The starting design was an 83-residue minibinder that laid two helices across a largely helical surface of its target, a PIN domain-containing protein from Streptococcus.

Target sequence: MKETRFIDTSILLEILEVPDKCKEPEKYQKEFAEFTRQSQASLVMPISVLIETGNHINHIKGNQQAKEKSTKRFLDILKLFIHSTNPWFFYGYNFTADDIERVIEKYQEFRYSGPGIGDVFILDSYLEYVAKLKDSGNQNHKIEIWTLDKHLTGYCTEL

Starting binder: MERELAELLSKKFQQDFINILKQFLEEFKELEENGDDDGEELFQRLAEALQKIYQRQLERIDMLADLDDDDEYEEAYEIFRRN

A model of the two together, with the target as the first chain:
């Protein structure tokens, strides 16, 4: 079965072992290694996650060694996305007009109920990807958001 | 007019993001080829540049969500076009 995961900032901060932003880094580093070793595994990094994670690393204070380690880990991961032939990719850097209109619509629905616009963007991206796979007749494919965030927990689709 | 604003914001963000990422990739490749360990400063500049354009994009999208009439859309269009 092919598996695709939209990685969220919360999981990535664990994998990178960002000080004060991780609780079980060894657990998630192991999960990351196991997932990425599978030949049918696909990892998707939403552009918001790239940006938010970078911001967290840049704001590490009082521990330069930890900052250097987190930075190195993230650069190594980014190399895999940049040089990977398939199936790893960034999502959302296009910010198409259709994307913007859908995000506005969803954000108006959720504005006062918890999720910020960044969470709406990730959710919209996931739902669009799932819809494309359904329309193309894809089968034996599990798609999920990989997160610790309660607003995004439970989004998992098996085709 | 709503669609035109979305197209404008889409175009501005895509161009900014692609330019920033291209520059980062070129500089990062040079660091690796020279065996240079100075990736932290490069990464900091990338993260700051991306955060800036992303925050501006979210603010613009938030403003679009609040617009009600053609006059407001026309004003927003001129603001976004210039910035």
């Amino acid at each position: 079965m092919k598996e695709t995961r939209f990685i969220d900032t919360s999981i990535l901060l664990e994998i990178l072992e960002v000080p004060d932003k991780c609780k079980e880094p060894e657990k998630y580093q192991k999960e990351f290694a196991e997932f990425t070793r599978q030949s049918q595994a696909s990892l998707v990094m939403p552009i918001s996650v790239l940006i938010e994670t970078g911001n967290h690393i840049n704001h590490i204070k009082g521990n330069q060694q930890a900052k250097e380690k987190s930075t190195k880990r993230f650069l190594d991961i980014l190399k895999l996305f940049i040089h990977s032939t398939n199936p790893w990719f960034f999502y959302g850097y296009n910010f198409t007009a259709d994307d913007i209109e859908r995000v506005i619509e969803k954000y108006q629905e959720f504005r006062y109920s918890g999720p910020g616009i960044g969470d709406v963007f990730i959710l919209d991206s996931y739902l669009e990807y799932v819809a494309k796979l359904k329309d193309s007749g894809n089968q034996n494919h599990k798609i999920e958001i990989w997160t610790l965030d309660k607003h995004l927990t439970g989004y998992c689709t098996e085709l | 007019m709503e669609r035109e604003l979305a197209e404008l914001l889409s175009k501005k963000f895509q161009q900014d993001f692609i330019n920033i990422l291209k520059q980062f990739l070129e500089e990062f490749k040079e660091l690796e080829e020279n065996g240079d360990d100075d990736g932290e400063e490069l990464f900091q500049r990338l993260a700051e540049a991306l955060q800036k354009i992303y925050q501006r994009q979210l603010e613009r999208i938030d403003m679009l969500a609040d617009l009600d009439d053609d006059d407001e859309y026309e004003e927003a269009y001129e603001i976004f076009r210039r910035n």

All structures and binding outcomes described here were computed with a model, not measured. The binder's first helix ran from target A97 past F95 to K79. Its second crossed target G54 and I51 and ended near I104 and R111. All substitutions were made in the binder.

Trial 1 introduced Q51W in the second helix, where glutamine had packed against target I51 and N55. Predicted affinity rose sharply, and the variant became the current lead. Tryptophan kept both contacts and reached target E52, which also gained a hydrogen bond from binder Y54. The broad ring probably covered this partly nonpolar surface more fully.

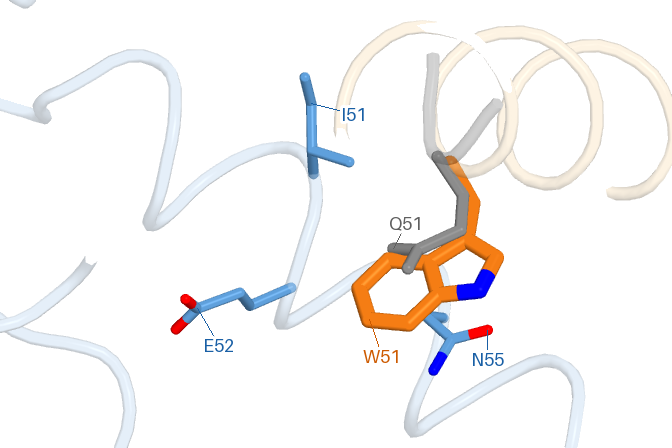
Q51W beside target I51, E52 and N55, with the old side chain in gray, the new one in orange and target residues in blue. Dashes in these pictures mark polar contacts in a single prediction; only those that persist from model to model count as bonds in the text.

Trial 2 tested S10N in the first helix. Serine had touched target T96 and hydrogen-bonded to the backbone of target F95. By the model, this variant was less likely to bind, and it was dropped. Asparagine kept the T96 contact without the hydrogen bond, and its larger polar group may have fitted poorly so near the target backbone.

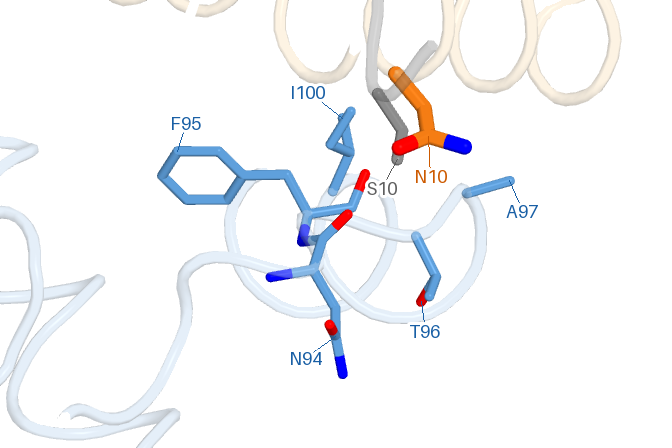
S10N with target N94, F95, T96, A97 and I100.

Trial 3 made A6M, at a first-helix alanine resting on target A97 and I100. Predicted affinity held steady, so alanine stayed. Methionine exchanged I100 for target I104, apparently relocating the packing without improving it.

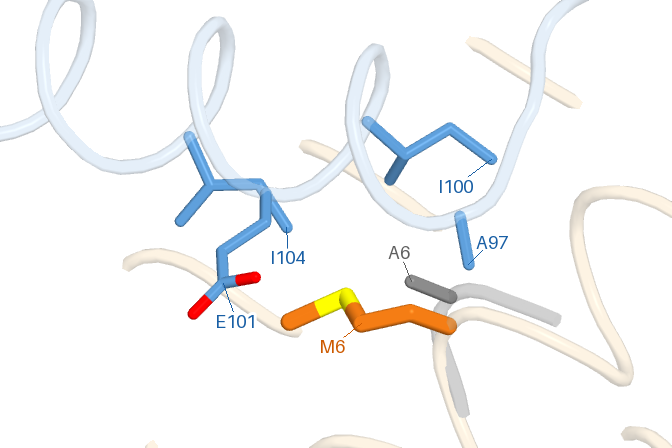
A6M with target A97, I100, E101 and I104.

In trial 4, D62K replaced a second-helix aspartate that had a hydrogen bond to target Y107 and a salt bridge to target R111. Predicted affinity rose, and the substitution joined the current lead. Lysine gave up both polar interactions and packed against target Y107 and I117. Its long aliphatic stem probably suited these neighbors better than a short carboxylate did.

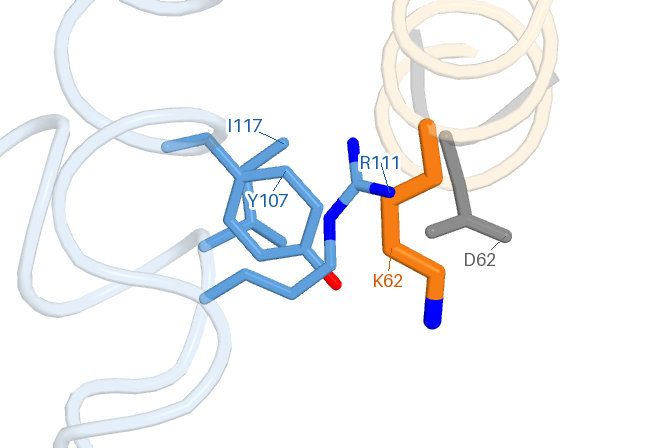
D62K with target Y107, R111 and I117.

Trial 5 combined I61F and K62W. Isoleucine had sat among target I100, I104, I117 and F121, and lysine against Y107 and I117. The model rated binding less likely, and neither substitution was kept. Phenylalanine gained target V103 and Y107 but lost I100 and F121, while tryptophan retained only Y107. Binder W51 and Y54 also lost packing on target E52. The adjacent rings may have been too bulky, although their effects were not separated.

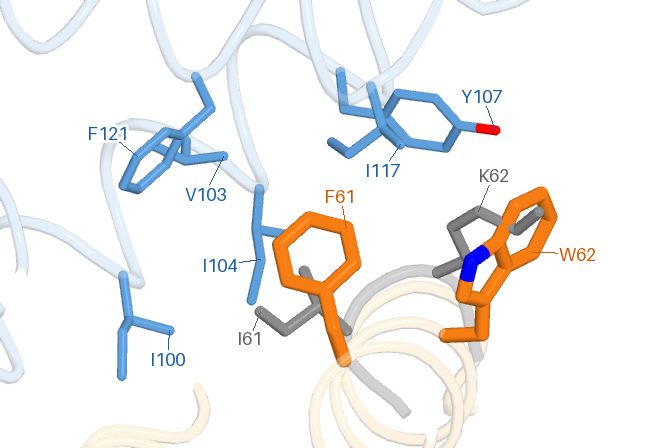
I61F and K62W with target I100, V103, I104, Y107, I117 and F121.

Trial 6 paired Q57L with L58V in the second helix. Glutamine had only grazed target F95 and I100, while leucine had contacted target I117 and F121. Predicted affinity increased, and both were carried forward. The new leucine packed on F95, valine kept I117, and binder Y54 now met F121. Better nonpolar packing was a plausible cause, but neither substitution could be credited alone.

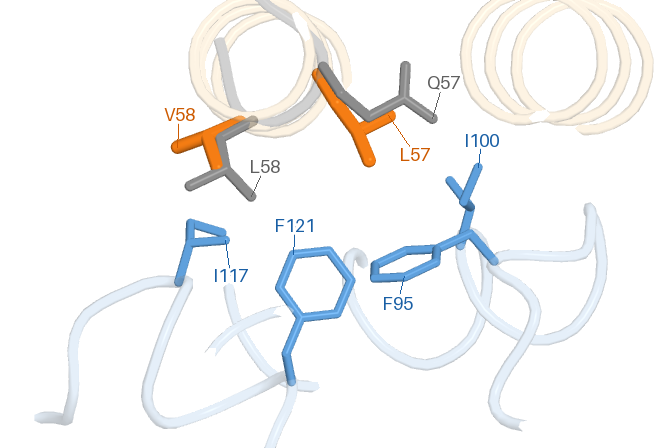
Q57L and L58V with target F95, I100, I117 and F121.

Trial 7 introduced A6Q and L57G, at residues that had packed on target A97 and I100, and on target F95, respectively. Predicted affinity fell, and the pair was discarded. Glutamine touched target I100 and E101, whereas glycine made no lasting contact. Uncovering F95 and placing flexible glycine in a helix could explain the decline, though A6Q may have contributed.

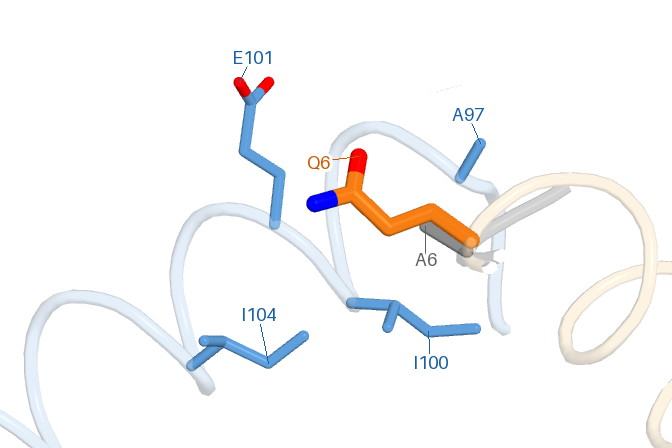
A6Q, one of the paired substitutions, with target A97, I100, E101 and I104.

Trial 8 tested D66E at the end of the second helix, where aspartate formed a salt bridge with target R111. The variant was about as likely to bind, by the model, and was not adopted. Glutamate preserved the bridge, suggesting that either acid could serve.

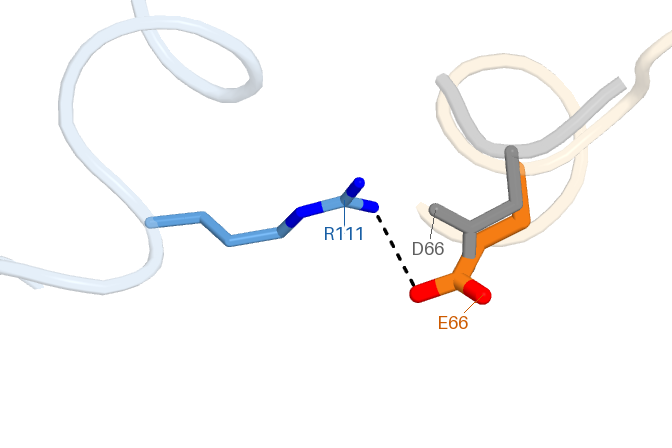
D66E with target R111.

Trial 9 made S10A and L21F in the first helix. Serine still touched target T96 and bonded to the F95 backbone, while leucine had no consistent target contact. Predicted affinity rose, and this variant became the current lead. Alanine kept T96, phenylalanine reached target F90, and binder L25 and F28 gained packing on target I82. The aromatic pairing may have helped seat the helix, although it was not tested alone. The serine hydrogen bond was evidently dispensable in this combination.

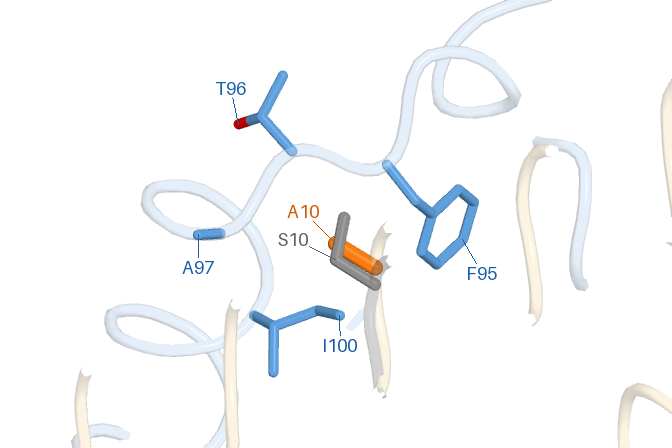
S10A, one of the paired substitutions, with target F95, T96, A97 and I100.

Trial 10 joined F28L in the first helix with G39E in the connecting loop. Phenylalanine had lain against target K79 and I82, and glycine had just brushed target L75. Predicted affinity was essentially unchanged, and neither was retained. Leucine kept only K79, with which glutamate formed a salt bridge. Such surface charge pairs often yield little because water competes for both partners.

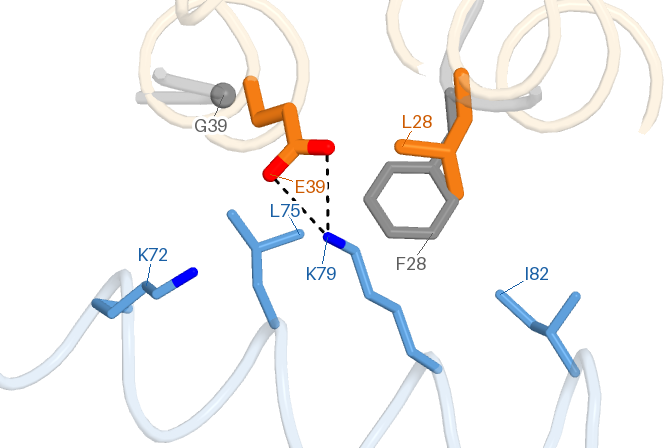
F28L and G39E with target K72, L75, K79 and I82.

In trial 11, F13T replaced a first-helix ring that packed on target F95. The model judged the variant less likely to bind, so phenylalanine stayed. Threonine still touched F95, but contacts shifted along the helix, and binder A6 lost target A97 and I100. A small, polar, β-branched residue probably filled the space poorly and supported the helix less well.

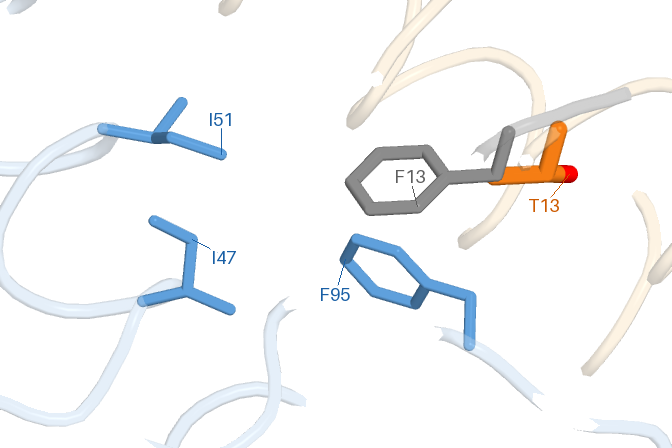
F13T with target I47, I51 and F95.

Trial 12 examined E32Q at the end of the first helix, where glutamate hydrogen-bonded to target H83. Predicted affinity stayed level, and the current lead stood. Glutamine preserved the bond and touched target K79, so the negative charge appeared unnecessary.

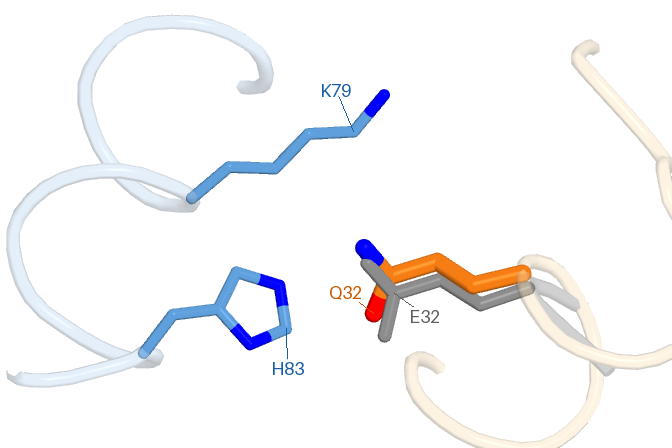
E32Q with target K79 and H83.

Trial 13 combined I18N, at a first-helix position with no regular target contact, and V58K, at the valine touching target I117. The pair made no appreciable difference to predicted affinity and was set aside. Asparagine grazed target Y93, and lysine maintained the I117 contact, presumably through its aliphatic stem.

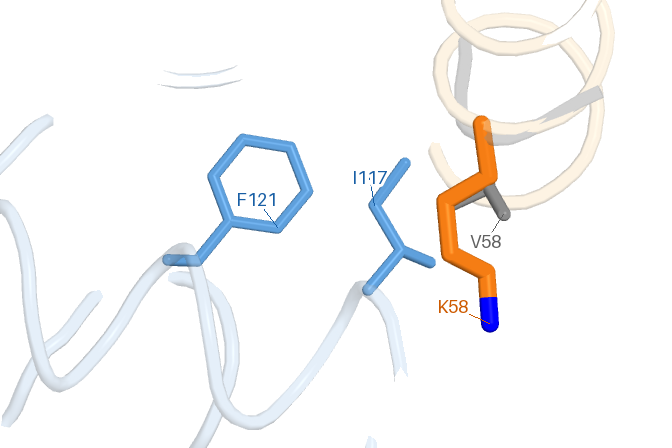
V58K, one of the paired substitutions, with target I117 and F121.

Trial 14 introduced D38G and A47M. The loop aspartate had no persistent target contact, and the second-helix alanine rested on target G54. Modelled binding was about as likely as before, and neither was kept. Glycine also stayed clear of the target, while methionine added target L50 and F74. Those gains may have been offset, since binder F43 lost target G54 and binder F13 lost target F95.

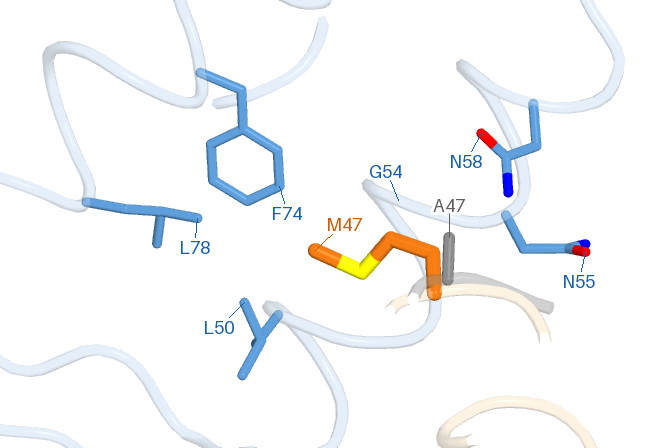
A47M, one of the paired substitutions, with target L50, G54, N55, N58, F74 and L78.

Trial 15 tested F28L alone, again replacing the ring against target K79 and I82. Predicted affinity neither rose nor fell, leaving the current lead in place. Leucine again kept only K79. The ring's I82 contact therefore seemed dispensable, and G39E had probably added little in trial 10.

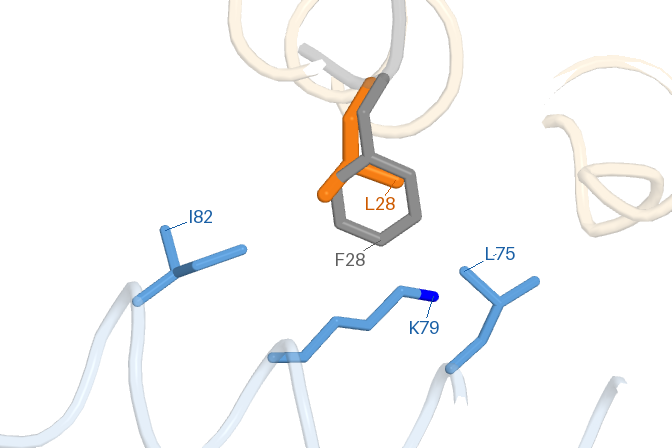
F28L with target L75, K79 and I82.

The best design was the one from trial 9, carrying S10A, L21F, Q51W, Q57L, L58V and D62K. Its interface was modelled with confidence, and its predicted affinity was far above that of the starting design.

Final binder: MERELAELLAKKFQQDFINIFKQFLEEFKELEENGDDDGEELFQRLAEALWKIYQRLVERIKMLADLDDDDEYEEAYEIFRRN

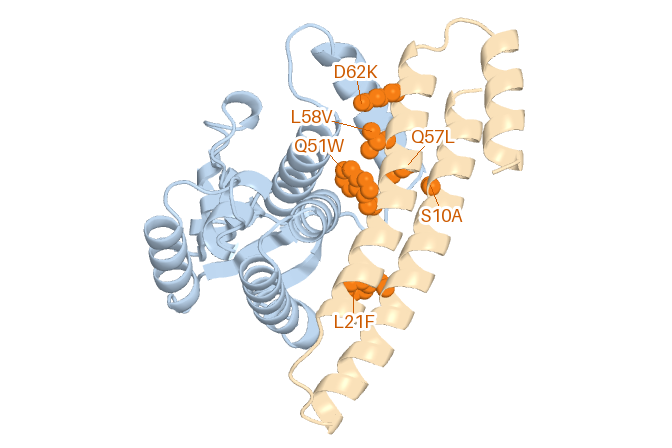
The final complex, with the target in pale blue, the binder in pale orange and side chains that differ from the start as orange spheres.

For this target, the predictions favored well-fitted nonpolar packing along both binder helices. The clearest preferences were tryptophan at binder position 51, over target I51, E52 and N55; lysine rather than aspartate at 62, against target Y107 and I117; and phenylalanine at 13, against target F95. Paired substitutions also supported leucine at 57 beside target F95, valine at 58 on target I117, phenylalanine at 21 against target F90, and a small residue at 10. Binder F43, Y54 and I61 made broad contacts throughout, although none was varied alone.

The predictions disfavored asparagine at binder position 10, threonine at 13, aromatic rings at 61 and 62 together, and glycine at 57 combined with glutamine at 6. Methionine at 6, leucine at 28, glutamine at 32 and glutamate at 66 were tolerated, and an added salt bridge to target K79 brought no evident gain in predicted affinity.